Designing a nanobody against a DUF5611 domain-containing protein from Cuniculiplasma

Target sequence: MREYPVKKGYKTDVSTVMEKVGKFAKDAKANGEIITFTLPGLKKVDVECGKKNLFISTETDETYKEPMNSIKIFNNLLLELTGFDSKERKKRFSKL

Starting nanobody, numbered sequentially along the chain: EVQLVESGGGLVQAGGSLRLSCVASGITISDDAMAWYRQPPGNERDWVATIWPRATYYADSVKGRFTVSRDNAKNTLYLQMNSLEPEDTATYYCWDVDDDIWGQGTLVTVSS

Predicted complex (target, then binder):
Amino acid sequence: MREYPVKKGYKTDVSTVMEKVGKFAKDAKANGEIITFTLPGLKKVDVECGKKNLFISTETDETYKEPMNSIKIFNNLLLELTGFDSKERKKRFSKL
Amino acid sequence: EVQLVESGGGLVQAGGSLRLSCVASGITISDDAMAWYRQPPGNERDWVATIWPRATYYADSVKGRFTVSRDNAKNTLYLQMNSLEPEDTATYYCWDVDDDIWGQGTLVTVSS
């Protein structure tokens, strides 16, 4: 799982995250603090709701024919859940 | 500051091989969705291959001939191109999909 910091003012409780995931996936299911669903080209996405962060893992479908679409959808989900895009995450939380 | 720089292009005969490199500086690409695109002369950019994060994807026209890979220690994306055909003639670009950063391209010319 990869840890994703969440922007100040964004909530990480299961109920809030589940509602946001529901904008992207209709098959989302919560088991405790973990929300599991699929997206186009991703046969499994797990979102673990931490106290201040989210922990996310994916299982890709290498046979899916539109991986650029899958990447776009996943990045839009991350932005919705965390409030940060990839550039912001690298600027704030990565080192080179 | 942030740059993707492609290299390894050149002139090659049909049936030959080339290995393209895309070196990233100012960012790390090790966990990013990365792609190769190509622009044939007088045409639009076409998708070639994607790596995300470890899964690889290919356009039907290059499947079995091209291999995308990366070396995290060198912050570098690769495209191994085998069994090259004249139709593979294009400028090849790497793209950091997550950060929306393009390289300037490297020209591959495949002669018959």

Every structure here, and every gain, loss or tie, comes from computation rather than measurement.

1. Q: What does A33P/A55G, spanning CDR1 and CDR2, do to the starting nanobody? A: Predicted affinity is about level, so the start remains the running best. Proline rests against target I71 as alanine does. Glycine gives up most of A55's contact with target T60 and E62, apparently at little cost, though the two swaps could offset each other.

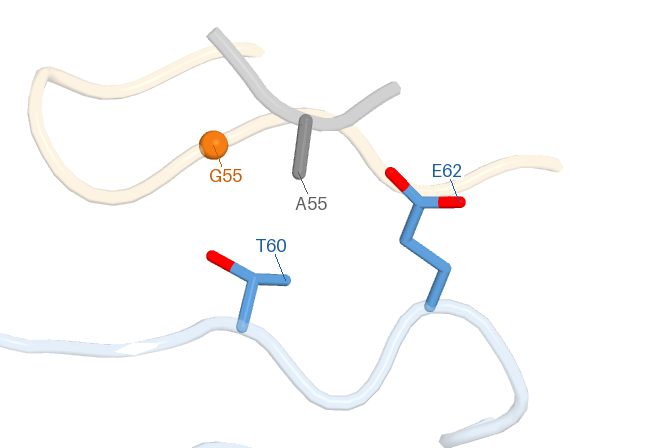
A55G beside target T60 and E62, with the old side chain gray, the new one orange and target residues blue. These views use one predicted model apiece and draw its polar contacts as dashes; the discussion ignores those that don't recur across predictions.

2. Q: How does P53L in CDR2 fare? A: Predicted affinity rises sharply, and this becomes the running best. Proline has no consistent contact with the target, whereas leucine reaches target T60. The longer hydrophobic side chain probably covers more of that strand, and removing proline may also let the loop settle differently.

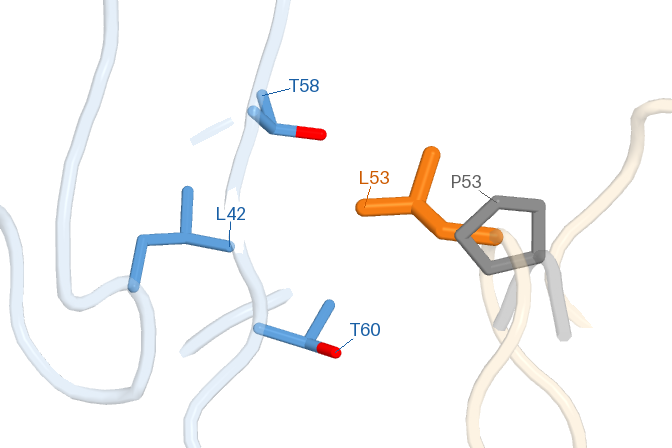
P53L with target L42, T58 and T60.

3. Q: What follows from W52L/R54H, on either side of the new leucine? A: The pair is computed to be strongly unfavorable and is dropped. Binder W52 lies against target L42, S70, I71 and F74, while R54 only grazes target E62. The variant cannot be placed reliably on the target. Losing the broad aromatic ring is the likelier cause, but neither swap is tested alone.

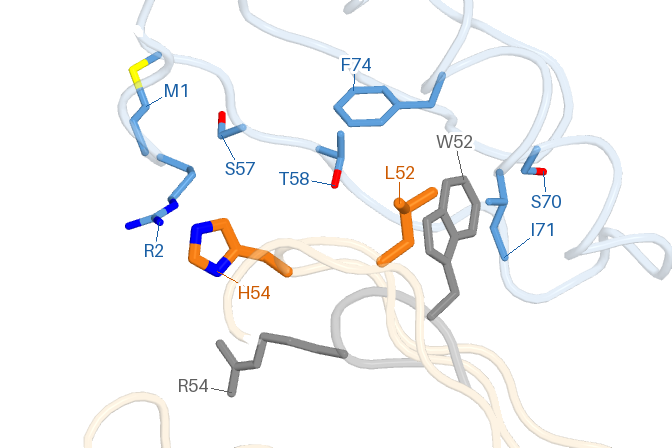
W52L/R54H with target residues including R2, S70, I71 and F74.

4. Q: What does A55G do by itself? A: Predicted affinity hardly moves, and the running best keeps alanine. Packing against target T60 and E62 fades to a light touch, while binder T56 gains a backbone hydrogen bond to E62. The methyl group seems dispensable, or else the new bond makes up for it.

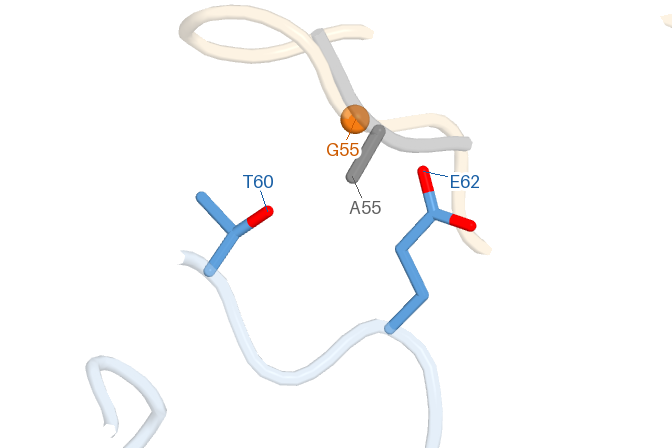
A55G next to target T60 and E62.

5. Q: What is the effect of V97F in CDR3? A: Predicted affinity falls steeply, so valine stays. Both side chains contact M68 and I71 on a target helix, but binder D99 now loses its hydrogen bond to target S86 and its packing against K87. The ring may be too bulky here, disturbing the rest of the loop.

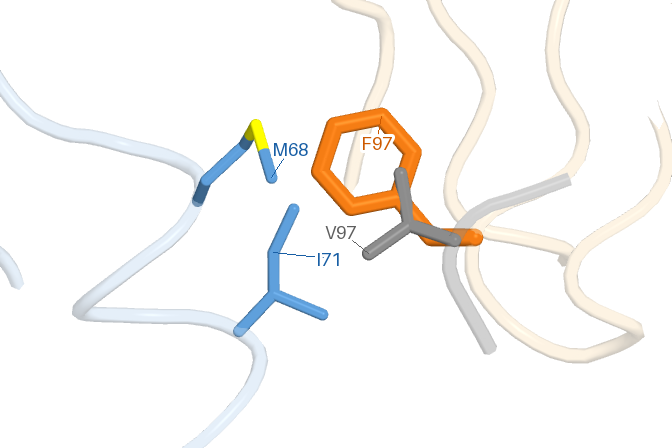
V97F with target M68 and I71.

6. Q: How about D96T/D98L, which replaces two CDR3 aspartates? A: This is computed to be highly unfavorable, and neither swap is kept. Position 96 loses a faint contact with target K90. At 98, a hydrogen bond to target N75 gives way to packing against I71, N75 and S86. Removing two negative charges near target lysines plausibly costs more than the added packing returns.

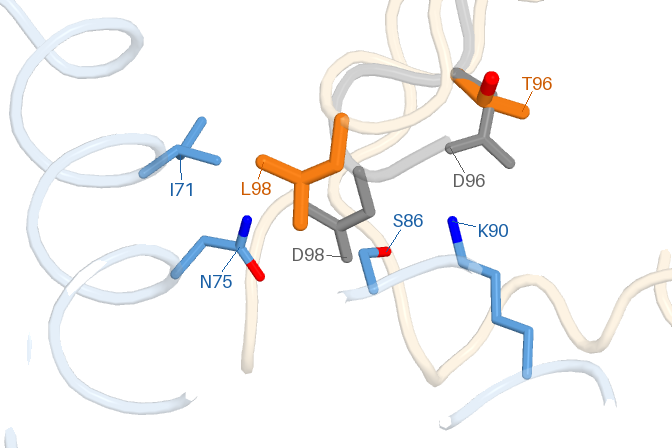
D96T/D98L among target I71, N75, S86 and K90.

7. Q: What happens with D32G/Y57T, in CDR1 and CDR2? A: There is a large fall in predicted affinity, and the running best stands. Glycine cannot make D32's salt bridge to target K90, and threonine loses the tyrosine's contacts with target E62 and P67. The nanobody also shifts on the target. Either loss, or both, could be responsible.

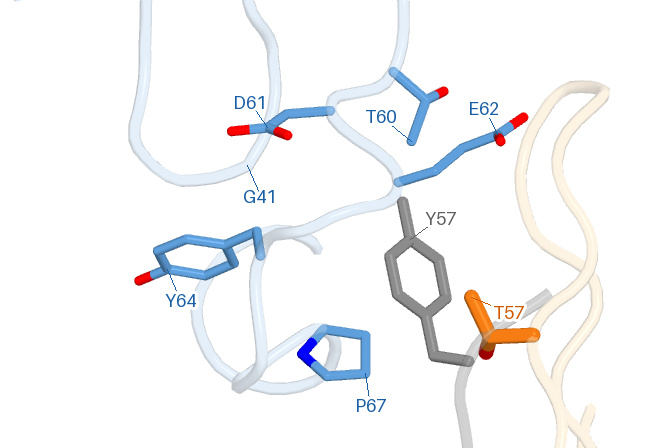
Y57T with nearby target residues including E62, Y64 and P67.

8. Q: How does V97T, a swap of similar shape, compare? A: It is computed to be very unfavorable and is set aside. Threonine keeps valine's contact with target M68 but loses I71. It puts a hydroxyl where a methyl was, which probably suits these hydrophobic neighbors poorly.

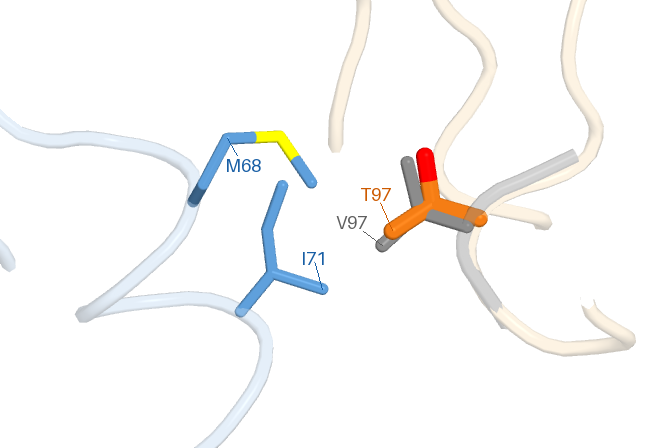
V97T beside target M68 and I71.

9. Q: And V97P at the same site? A: Predicted affinity falls a long way, and valine is retained. Proline contacts target M68 but not I71, and binder D32 loses its salt bridge to target K90. Taken together, the three replacements suggest that this site needs a compact nonpolar residue without proline's backbone constraint.

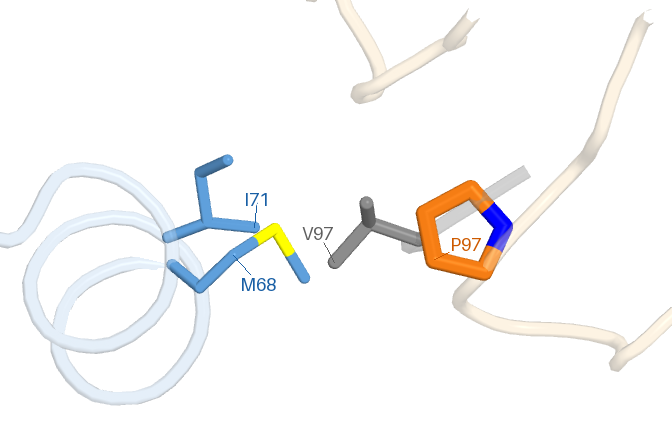
V97P near target M68 and I71.

10. Q: What comes of A33L/L53G, in CDR1 and CDR2? A: The combination is computed to be strongly unfavorable and is discarded. In the running best, A33 meets target I71 and L53 meets target T60, but the variant has no dependable modelled position. Crowding at 33 and loss of the leucine from round 2 are both plausible causes.

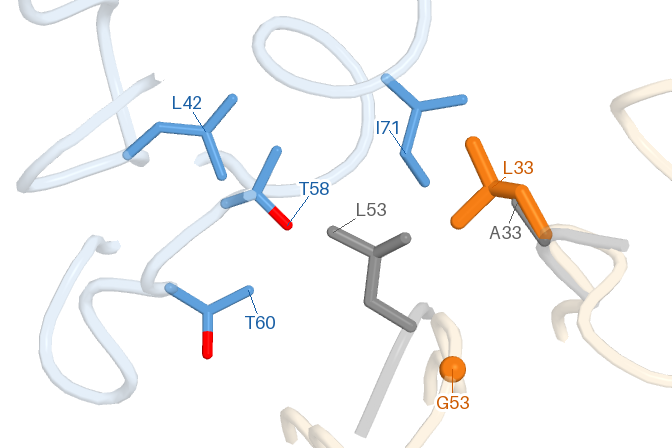
A33L/L53G laid onto the earlier design's pose, with target L42, T58, T60 and I71.

11. Q: What does the charge reversal D98K do in CDR3? A: Predicted affinity falls sharply, so aspartate stays. D98 hydrogen-bonds to target N75, whereas the lysine variant yields no trustworthy arrangement of the complex. A long, positive side chain may both forfeit that bond and be repelled by target K87 and K90.

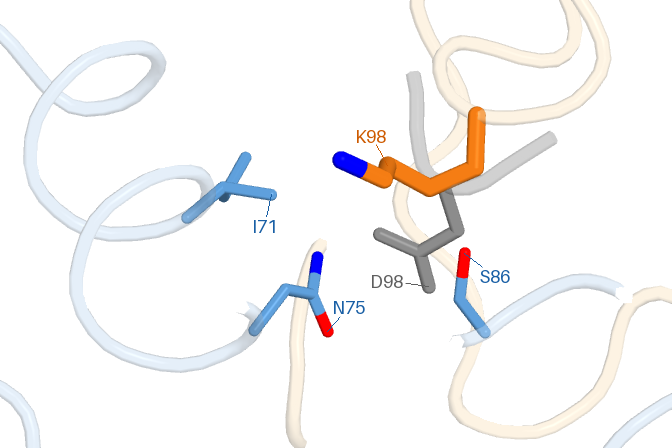
D98K with target I71, N75 and S86.

12. Q: How does D32H in CDR1 turn out? A: It is computed to be highly unfavorable and is not kept. The salt bridge to target K90 disappears, and histidine only brushes target S86 and K90. Because this swap is made alone, it is good evidence that the negative charge at 32 matters.

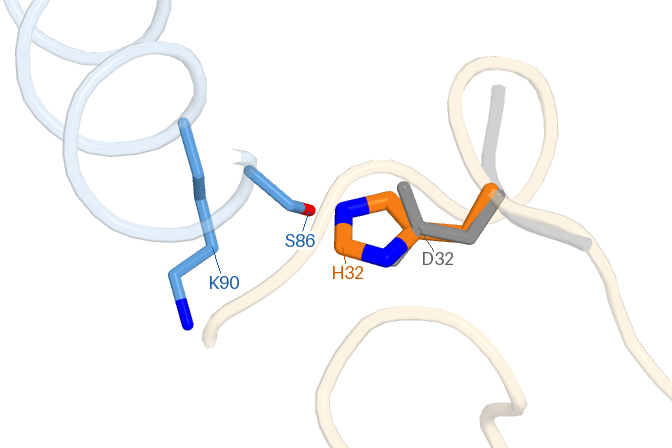
D32H beside target S86 and K90.

13. Q: What about D31L/A33S, both in CDR1? A: Predicted affinity falls, leaving the running best in place. Leucine turns a glancing contact with target R2 into packing, and serine still meets target I71. The contacts do not clearly explain the result, though losing an acid near arginine or setting a hydroxyl against isoleucine could contribute.

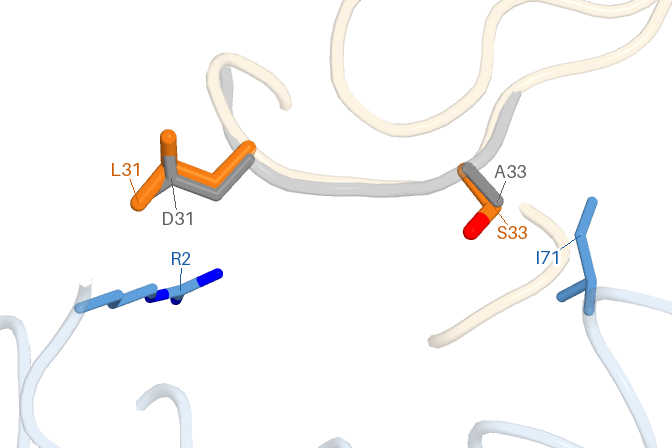
D31L/A33S with target R2 and I71.

14. Q: What results from D96S in CDR3? A: The swap is computed to be unfavorable, and aspartate remains. D96 only skims target K90, serine makes no stable contact, and binder D99 loses its hydrogen bond to target S86 and its packing against K87. The aspartate may help through longer-range attraction or by shaping the loop.

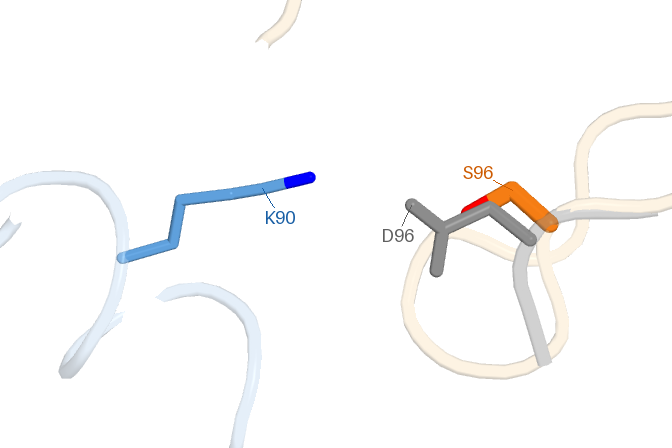
D96S near target K90.

15. Q: How does Y57F/D99R, in CDR2 and CDR3, perform? A: Predicted affinity rises, and both swaps enter the running best. Phenylalanine preserves the ring's contacts with target E62 and P67. Arginine still lies against target K90, but gives up D99's salt bridge to it and the contacts with S86 and K87. Binder D31 and T56 gain backbone hydrogen bonds to target K90 and E62, respectively, while binder T28 loses its bond to K90. These adjustments may underlie the gain, but neither swap can be credited alone.

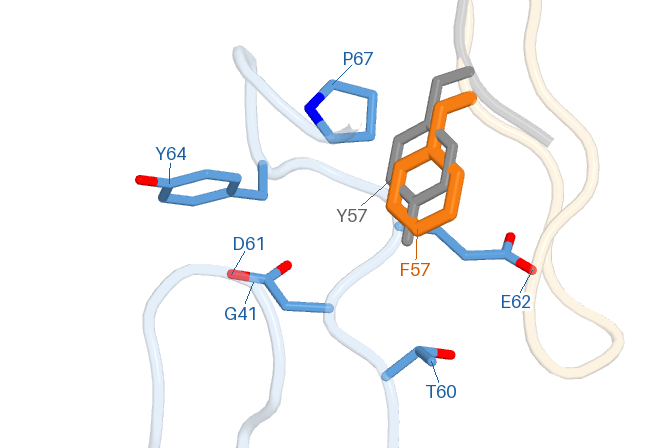
Y57F with surrounding target residues including E62, Y64 and P67.

16. Q: What does T28E in CDR1 bring? A: Predicted affinity is essentially unchanged, so threonine stays. A marginal contact with target L96 is exchanged for one with K95, which suggests that position 28 is now peripheral. Binder D31 gains a salt bridge to target R2 without any clear benefit.

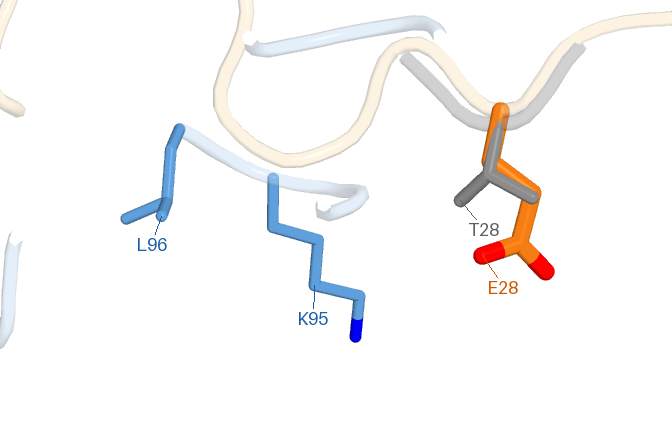
T28E with target K95 and L96.

The best design overall is P53L/Y57F/D99R, from round 15, with predicted affinity far above that of the start.

Final sequence: EVQLVESGGGLVQAGGSLRLSCVASGITISDDAMAWYRQPPGNERDWVATIWLRATFYADSVKGRFTVSRDNAKNTLYLQMNSLEPEDTATYYCWDVDRDIWGQGTLVTVSS

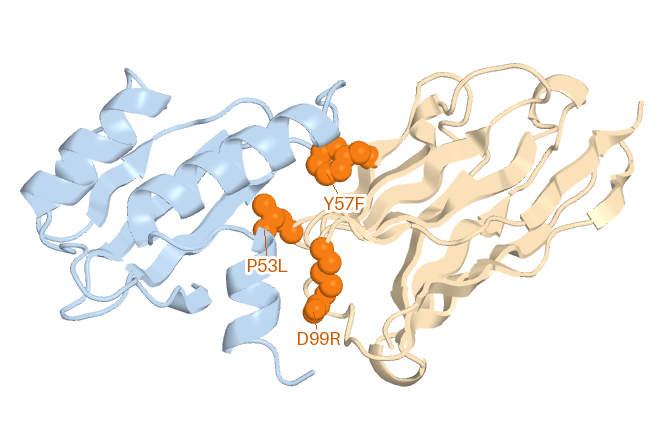
The whole final complex, with the target pale blue, the binder pale orange and the side chains that differ from the start as orange spheres.

For this target, the predictions favor a nonpolar surface over the helix carrying P67, M68, I71 and F74. Binder A33, A35, W47, T50, W52, W95 and V97 supply it. Valine is preferred at 97 over a bulky ring, a polar look-alike or proline. Paired swaps suggest, less firmly, keeping a large aromatic at 52, alanine at 33 and a ring at 57. Leucine at 53, lying against target T58 and T60 in the final design, gives the clearest gain.

Around target K90 and N75, the predictions favor aspartates at binder positions 32, 96 and 98, and argue against neutralizing 32 or 96 or reversing the charge at 98. That preference does not cover every nearby acid, since arginine is accepted at 99 alongside F57. Binder positions 28 and 55 tolerate the swaps tried, with no computed benefit.